Designing a minibinder against a YokE-like PH domain

The starting design is a 66-residue minibinder that lays two helices against a YokE-like PH domain-containing protein from an unclassified Butyrivibrio. All structures and binding outcomes here are computed predictions, not measurements.

Target sequence: MAKVGPELMNEMLNPLLQNGETYEAAAYAELTPKFPIMMYFGALGALLGGAPRPCFIGLTQSKINYVIFGGLKNDKIMGTGSINLNEITKVKISDKLFVKRAAIKVEKKKTVFSIRKKLKNIPDQERSLQIIIDRLSALSESLKKTA

Starting binder: DEDEEEAMRAIADAMYQFFKRATERWERYIAENGLEDDEEAMRYLSQLIYMENMFEEALEDLEEND

Predicted structure:
Amino acid sequence: MAKVGPELMNEMLNPLLQNGETYEAAAYAELTPKFPIMMYFGALGALLGGAPRPCFIGLTQSKINYVIFGGLKNDKIMGTGSINLNEITKVKISDKLFVKRAAIKVEKKKTVFSIRKKLKNIPDQERSLQIIIDRLSALSESLKKTA
Amino acid sequence: DEDEEEAMRAIADAMYQFFKRATERWERYIAENGLEDDEEAMRYLSQLIYMENMFEEALEDLEEND
């Protein structure tokens, strides 16, 4: 039943809204899990066997909310998170041919999203990506000026 | 141990460069063959990008812990 599309995305993201918030943009993305450094010496095979974590991300006036999902039918919430825009200390945006990468840092914690530019099942994906990237790029430029 | 730290950096850098090049080649292949809507091709791309990202983060963590 669970089809990755706008309906599932809204169902998973909307509960994370606080009073008065709305999503200015929402998109499918893939999160890169964080691993301990020592794993690169002792468990390289496990690292290479790992996978990006599919998620939905939503931009509000003050936050980026995200929901990691999974399960055999892509309908189970595996985790959620929220990044306050005013707490971000560094943003790095990278452009690939079919994907944009956003690495977002709050003090020492880093969250890395890879966001596909287009998806057939999410018609607004490209517009949403542009809104999110424009906001993060503006933050990145602001942070460089105050550093 | 500085020899161990240097080895960790070298491994992470080699893996990062490998997956960066693999990602670029696969993206070019997708573009040249019109595979943007092919589910398996895009899944493989996602896996390559995940690997590239993972090792880039490892390198950045090693640099920041100096």

The binder's first helix reaches the target's Phe41 near one end and its Lys96–Phe98 loop near the other. The second helix makes most of the contacts, meeting the target's Thr32, Tyr40 and Val112 along with Arg101 and several lysines. Each trial applies a set of swaps to the parent sequence, the best design up to that point. Swaps always name binder residues.

1. Take Ile11Tyr + Tyr50Asn + Glu57Leu. Ile11 touches target Phe41, Tyr50 covers target Pro33, Phe35 and Gly50–Pro52, and Glu57 lies against target Val112. True or false: variant and parent bind about equally? False; the variant is predicted to bind better and becomes the parent sequence. Tyr11 adds a hydrogen bond to the target's Tyr40 backbone, Asn50 bonds to target Thr32 and the Gly50 backbone, and Leu57 meets target Val112 and Lys110. Leucine plausibly suits that valine better than a charge does, though any of the swaps could be responsible.

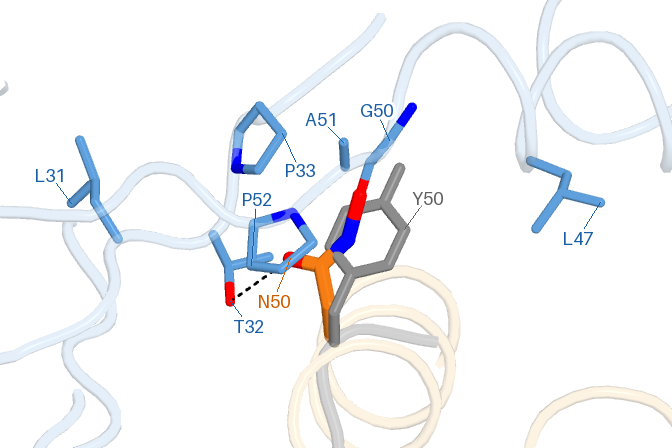
Tyr50Asn near target Thr32, Pro33 and Gly50–Pro52, with the old side chain gray, the new one orange and target residues blue. The close-ups each come from a single predicted structure, whose polar contacts are dashed; a bond that most other predictions lack is treated as absent in the text.

2. In Glu27Tyr + Leu57Val + Asp66Glu, Glu27 starts out hydrogen-bonded to the backbone of target Leu97 and Phe98, Leu57 touches target Lys110 and Val112, and Asp66 has no regular partner. What effect should we expect? Predicted binding falls sharply, and the variant cannot be placed reliably on the target. A bulky ring may be unable to replace the carboxylate against that loop, and valine may fall short of leucine's reach.

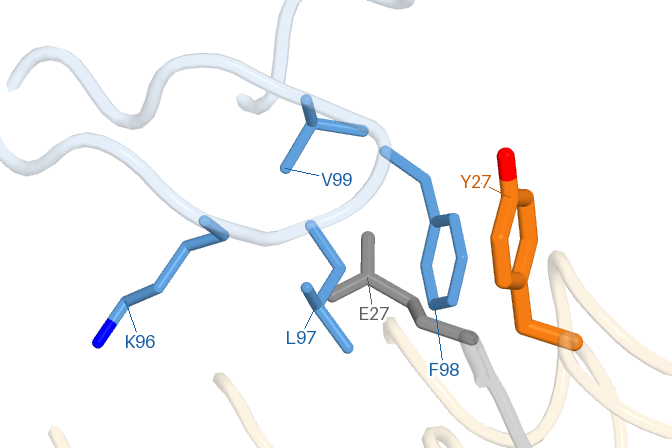
Glu27Tyr beside target Lys96, Leu97, Phe98 and Val99.

3. Consider Arg43Ala + Glu56Ala + Glu60Leu. Arg43 grazes target Arg116, Glu56 forms salt bridges with target Lys92 and Arg101, and Glu60 pairs with target Lys110. Would ordering this give a better binder? No, a worse one is predicted. Ala43 and Ala56 are out of contact, and Leu60 merely rests against Lys110. The likely cost is giving up charge pairs with little to replace them.

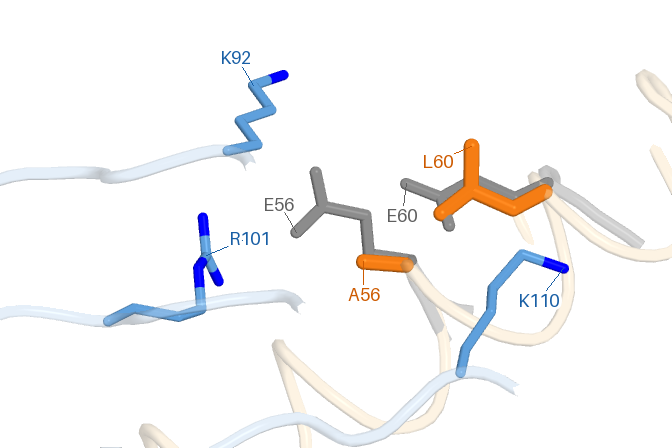
Glu60Leu and Glu56Ala with target Lys92, Arg101 and Lys110.

4. Next is Glu36Gln + Asn53Asp + Glu60Phe. Glu36 touches target Phe98, Asn53 hydrogen-bonds to target Thr32, Arg101 and Ser114, and Glu60 pairs with target Lys110. Gain, loss or neutral? A large predicted loss. Gln36 keeps its contact, Asp53 gains a salt bridge to Arg101, and Phe60 leans on target Lys105 and Lys110. The contacts hardly explain so large a drop, but partly burying a charge at 53 and removing one at 60 could both contribute.

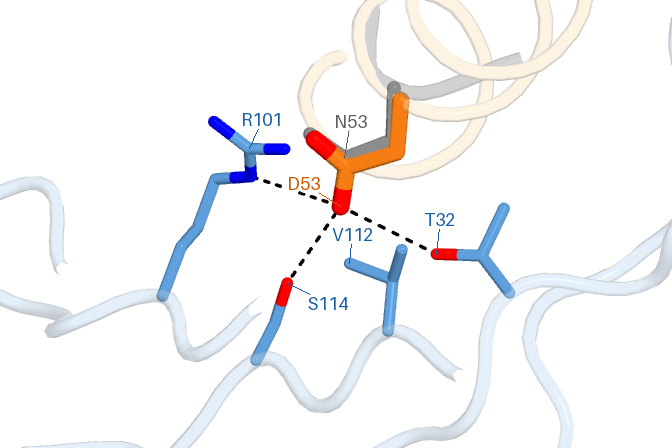
Asn53Asp among target Thr32, Arg101, Val112 and Ser114.

5. In Ala22Lys + Thr23Ala + Glu56Met + Asn65Met, Thr23 starts against target Lys96, Glu56 bridges to target Lys92 and Arg101, and the other positions make no lasting contact. How would binding shift? It would probably strengthen, and this variant becomes the parent sequence. Met56 lies along target Arg101 and Val112, Met65 brushes target Ile37, and Lys22 and Ala23 stay clear. A long nonpolar side chain at 56 may more than repay the lost salt bridges, which alanine could not do, although the swap is not isolated.

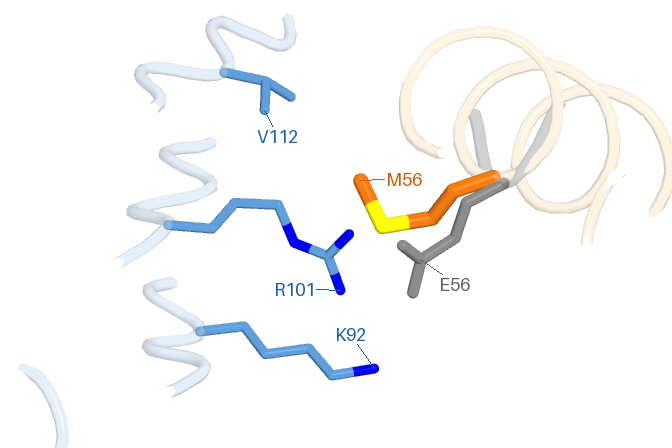
Glu56Met with target Lys92, Arg101 and Val112.

6. Try Tyr11Val + Ile30Leu + Asp61Asn + Glu64Lys. Tyr11 touches target Phe41 and Ile30 target Phe98, while Asp61 and Glu64 pair with target Lys34 and Lys105 respectively and share Lys110. Does this enhance affinity, reduce it or leave it alone? It reduces predicted affinity. Val11 meets target Leu44 instead, and Leu30 stays on Phe98. Asn61 loses its salt bridges, and Lys64 brings a positive charge close to Lys105. This lysine-rich patch probably prefers acidic partners.

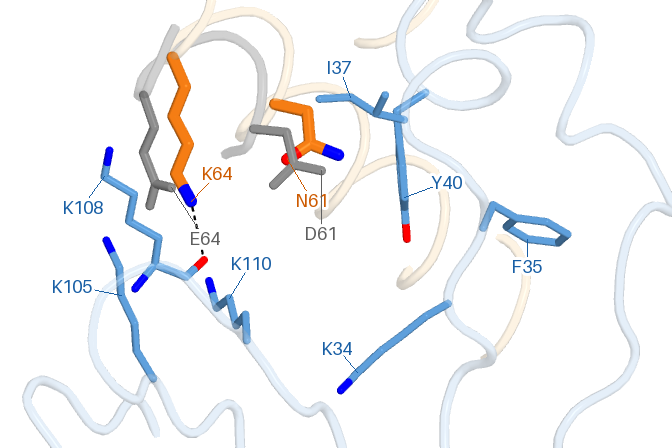
Asp61Asn and Glu64Lys near target Lys34, Tyr40, Lys105, Lys108 and Lys110.

7. Glu4Met + Met15Lys + Glu32Ala changes first-helix positions that have no consistent contact with the target. Is it true that variant and parent bind about equally? True, as modelled, and the parent sequence stays. The new side chains do not engage the target either, which probably explains why their charges matter so little.

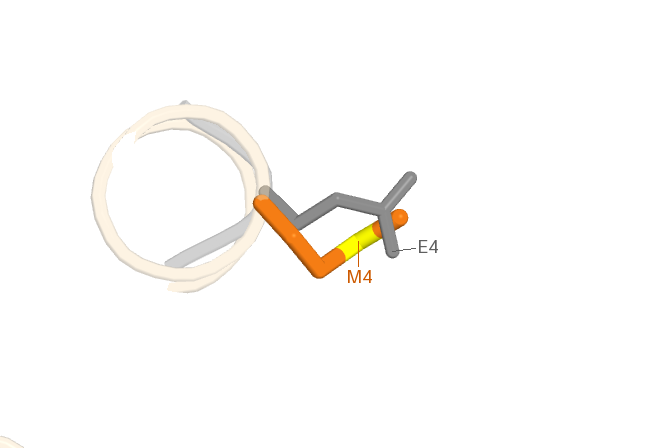
Glu4Met, with no target residue near enough to be drawn.

8. In Ala7Gly + Tyr44Thr + Met54Val, only Met54 starts at the interface, against target Thr32, Phe35 and Tyr40. What is the expected effect on binding? Essentially none, so the swaps are not kept. Val54 still touches Tyr40 and picks up target Gly49, while Gly7 and Thr44 remain out of contact. A smaller hydrophobic residue seems sufficient here.

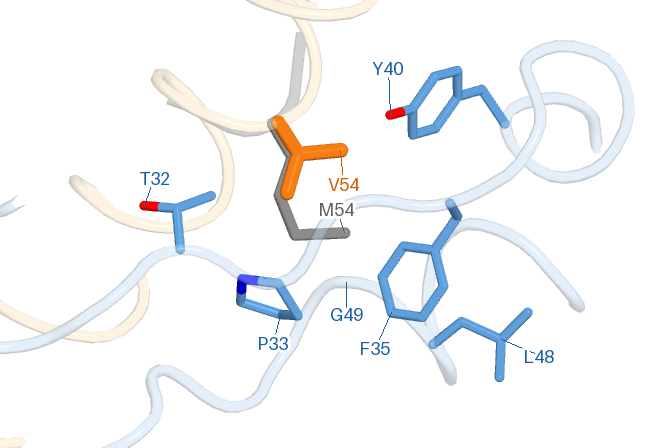
Met54Val beside target Thr32, Phe35, Tyr40 and Gly49.

9. Now take Met8Asn + Glu27Tyr + Met56Asn. Met8 rests on target Phe41, Glu27 bonds to the target's Leu97 backbone, and Met56 covers target Arg101 and Val112. Would this be a better binder to order? No, it is predicted to be far worse, with no dependable bound arrangement. Tyr27 again accompanies a collapse, but trading both methionines for short polar side chains could also remove useful packing.

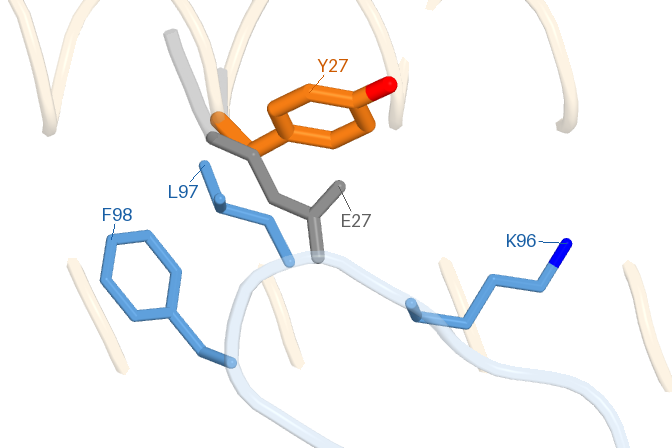
Glu27Tyr next to target Lys96, Leu97 and Phe98.

10. Ile30Met + Glu52Asp + Met56Glu alters Ile30 on target Phe98, Glu52 between target Lys96 and Arg101, and Met56 on target Arg101 and Val112. Would you call it a gain, a loss or neutral? A predicted loss. Met30 holds its contact, the shorter Asp52 pairs only with Lys96, and Glu56 regains its bridges to target Lys92 and Arg101 but leaves Val112. This fits a preference for methionine at 56, though shortening residue 52 may share the blame.

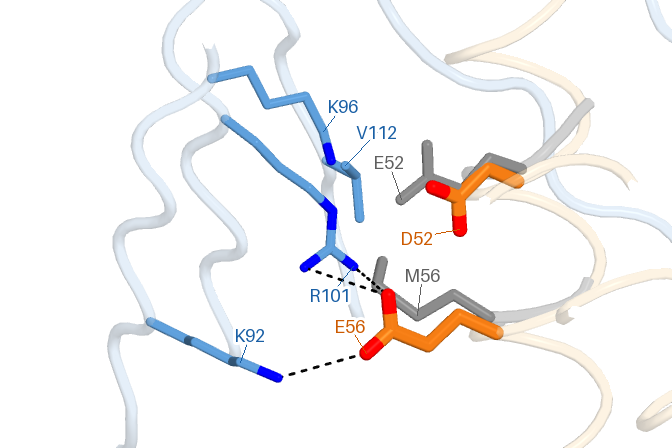
Met56Glu and Glu52Asp with target Lys92, Lys96, Arg101 and Val112.

11. Consider Leu45Phe + Met56Gln + Leu57Trp. Leu45 touches target Phe98, while Met56 and Leu57 share target Val112 and reach Arg101 and Lys110 respectively. Which way would binding move? It would likely weaken greatly. Phe45 shifts to target Val99, Gln56 only skims Arg101, and Trp57 spreads onto target Thr32 and Lys34. Binder Ile49, Asn50 and Asn53 each lose a contact, suggesting that the larger rings disturb the seating of the helix.

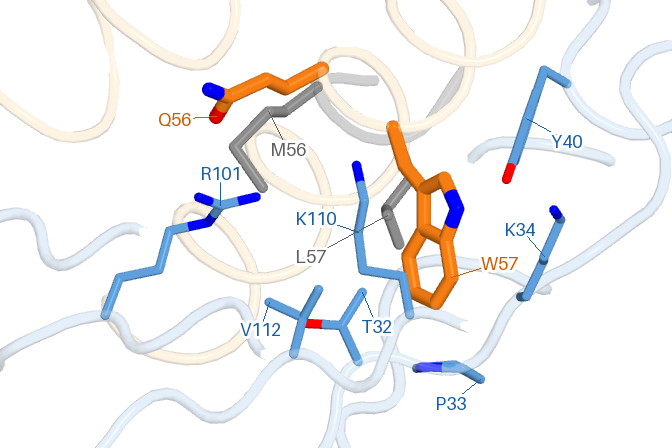
Leu57Trp and Met56Gln near target Thr32, Lys34, Arg101, Lys110 and Val112.

12. In Tyr16Gln + Glu27Ile + Glu36His + Leu57Phe, Tyr16 starts clear of the target, Glu27 and Glu36 sit against its Leu97–Phe98 loop, and Leu57 touches its Lys110 and Val112. Enhancing, reducing or neutral? Strongly affinity-reducing in the prediction, which finds no convincing placement. Isoleucine's side chain cannot hydrogen-bond to the loop, and phenylalanine may fit poorly at 57, but their effects cannot be separated.

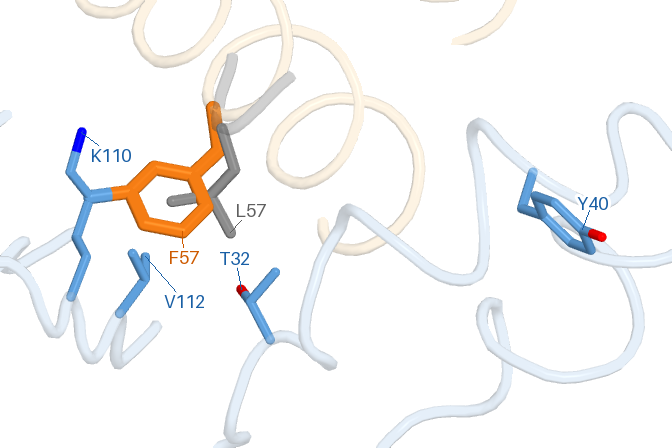
Leu57Phe with target Thr32, Tyr40, Lys110 and Val112.

13. Take Ala12Thr + Glu27Ala + Leu45Gly. Ala12 grazes target Phe41, Glu27 bonds to the target's Leu97 backbone, and Leu45 lies on target Phe98. True or false: binding stays about equal? False; it is predicted to worsen. Thr12 changes little, Ala27 touches the loop without the hydrogen bond, and Gly45 makes no contact. Binder Ile49 also loses target Lys96 and Val99. The hold on this loop probably loosens, and glycine may destabilize the helix.

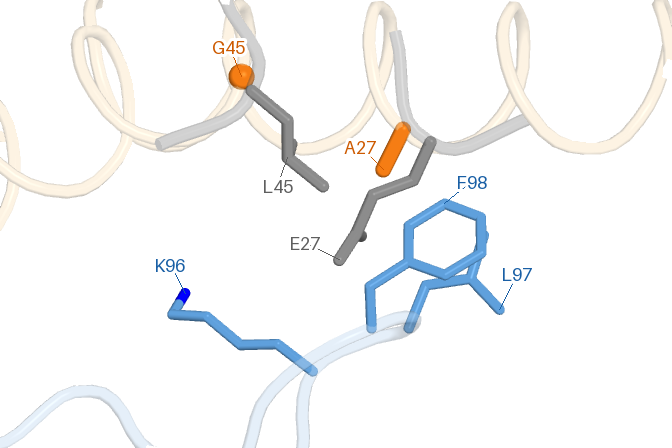
Glu27Ala and Leu45Gly beside target Lys96, Leu97 and Phe98.

14. Next comes Met8Ala + Leu45Ala + Ser46Ala + Glu52Asp. Met8 and Leu45 touch target Phe41 and Phe98 respectively, Ser46 hydrogen-bonds to target Glu30, and Glu52 pairs with target Lys96 and Arg101. In short, what should happen? Binding is expected to diminish. Ala8 and Ala45 no longer reach their rings, and Ala46 loses the hydrogen bond. Asp52 keeps both salt bridges this time, so the alanines are the likelier cause.

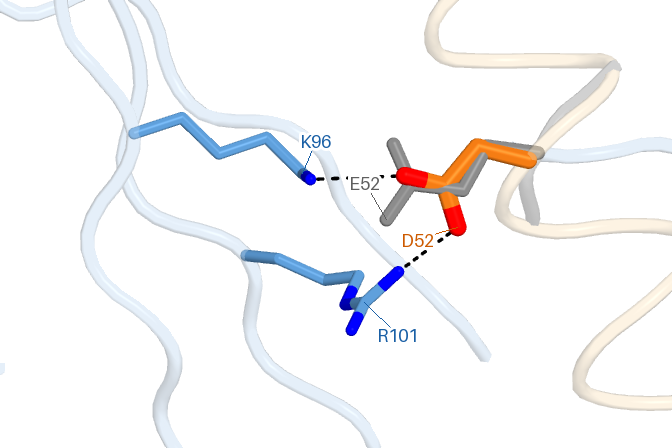
Glu52Asp with target Lys96 and Arg101.

15. In Tyr11Arg + Arg28Gln + Arg43Ala + Met54Val, Tyr11 starts on target Phe41, Met54 lies against target Thr32, Phe35 and Tyr40, and neither arginine has a lasting target partner. Would ordering it improve on the parent sequence? No, it is predicted to be equivalent and is set aside. Arg11 still lies against Phe41, and Val54 meets target Tyr40 and Gly49. Arginine's long stem may substitute for the ring at 11.

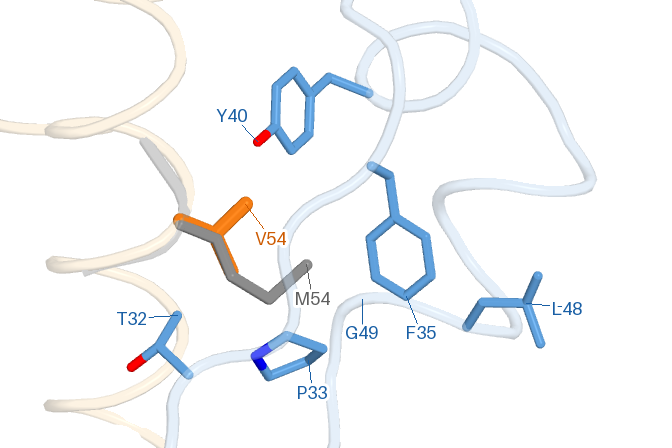
Met54Val among target Thr32, Phe35, Tyr40 and Gly49.

16. Try Tyr11Glu + Tyr16Asn + Glu27Tyr + Glu36Arg. Tyr11 touches target Phe41, Tyr16 is away from the interface, and Glu27 and Glu36 meet the target's Leu97–Phe98 loop. Is this a gain, a loss or neutral? A large predicted loss, with no trustworthy bound structure. Every variant carrying Tyr27 has fared this way, making it the leading suspect, though it never appears alone.

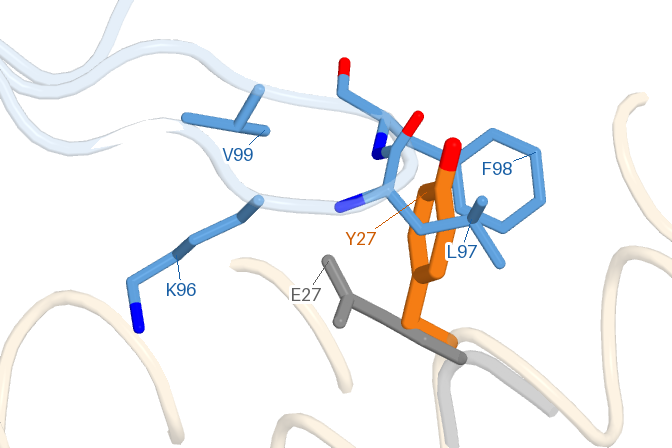
Glu27Tyr near target Lys96–Val99, with the variant laid onto the earlier design's pose.

17. Tyr11Ile + Lys22Ala + Arg43Ala + Met54Ile changes Tyr11 on target Phe41, Met54 on target Thr32, Phe35 and Tyr40, and two residues outside the interface. How would binding respond? It would probably not shift, and the parent sequence stands. Ile11 keeps Phe41, and Ile54 keeps Phe35 and Tyr40. Binder Asn50 loses its bond to target Thr32 at no apparent cost. Undoing the earlier swaps at 11 and 22 so easily suggests that they contributed little to the predicted gains.

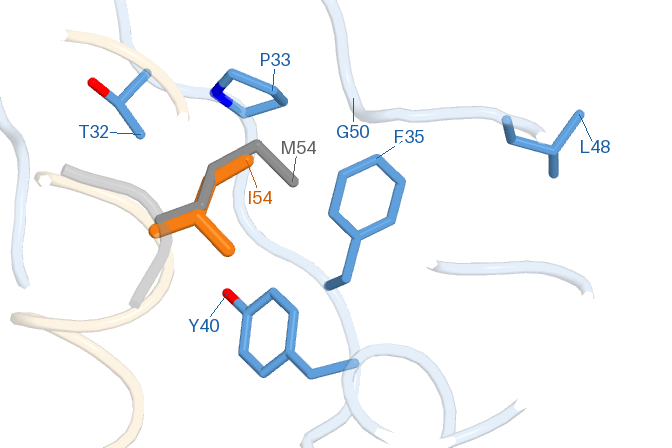
Met54Ile with target Thr32, Phe35, Tyr40 and Gly50.

18. Consider Glu36Phe + Met51Tyr + Glu52Tyr + Glu60Thr. Glu36 touches target Phe98, Met51 rests on target Gly49, Glu52 pairs with target Lys96 and Arg101, and Glu60 with target Lys110. Is affinity enhanced, reduced or unchanged? It is predicted to be greatly reduced, and the binder's position becomes uncertain. Removing the acids that form those salt bridges while adding bulky rings could spoil both charge pairing and fit.

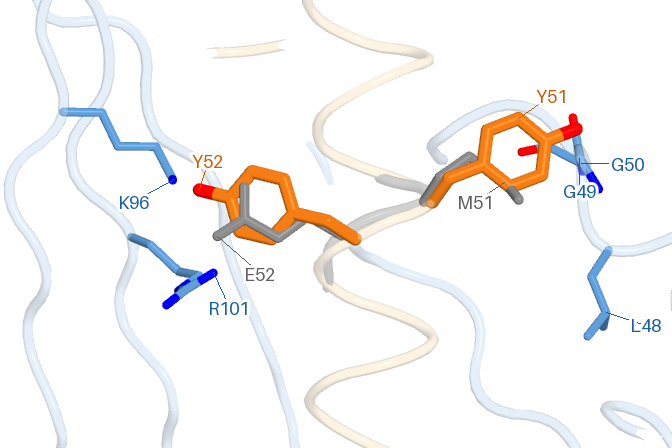
Glu52Tyr and Met51Tyr near target Gly49, Lys96 and Arg101, with the variant laid onto the earlier design's pose.

The best design overall comes from trial 5 and carries Ile11Tyr + Ala22Lys + Thr23Ala + Tyr50Asn + Glu56Met + Glu57Leu + Asn65Met. It is predicted to bind far better than the starting design, with a confidently modelled interface.

Final binder: DEDEEEAMRAYADAMYQFFKRKAERWERYIAENGLEDDEEAMRYLSQLINMENMFMLALEDLEEMD

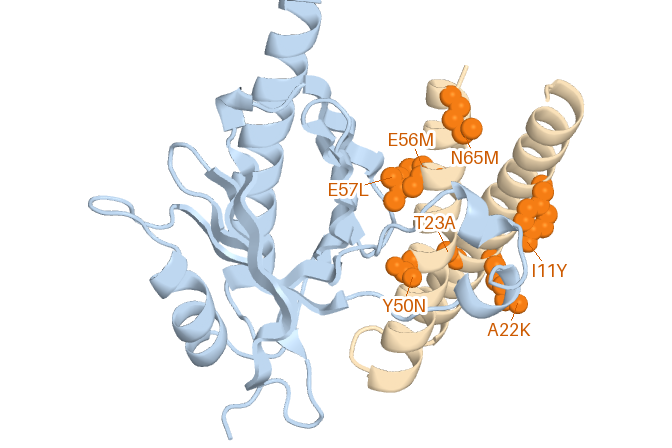
The final complex, with the target pale blue, the binder pale orange and side chains that differ from the start as orange spheres.

Because the swaps come in groups, preferences at single positions are inferences. The predictions favor flexible nonpolar side chains, Met56 and Leu57, over the target's Val112 and the stems of its Arg101 and Lys110. Beside them, they favor a neutral Asn53 bonding to target Thr32, Arg101 and Ser114, with Asn50 and Ser46 supplying further hydrogen bonds. Acids at binder positions 52, 60, 61 and 64 suit the surrounding positive charges.

At the target's Leu97–Phe98 loop, the predictions favor Glu27 for its hydrogen bond to the backbone, supported by hydrophobic Ile30, Leu45 and Ile49. Met8 covers target Phe41, and there is more freedom nearby: position 11 accepts tyrosine, isoleucine or arginine, and position 54 methionine, valine or isoleucine. The changes to avoid, on these predictions, are tyrosine or isoleucine at 27, aromatic rings at 57, shrinking Leu45, and neutralizing or reversing the acids that face the target's lysines.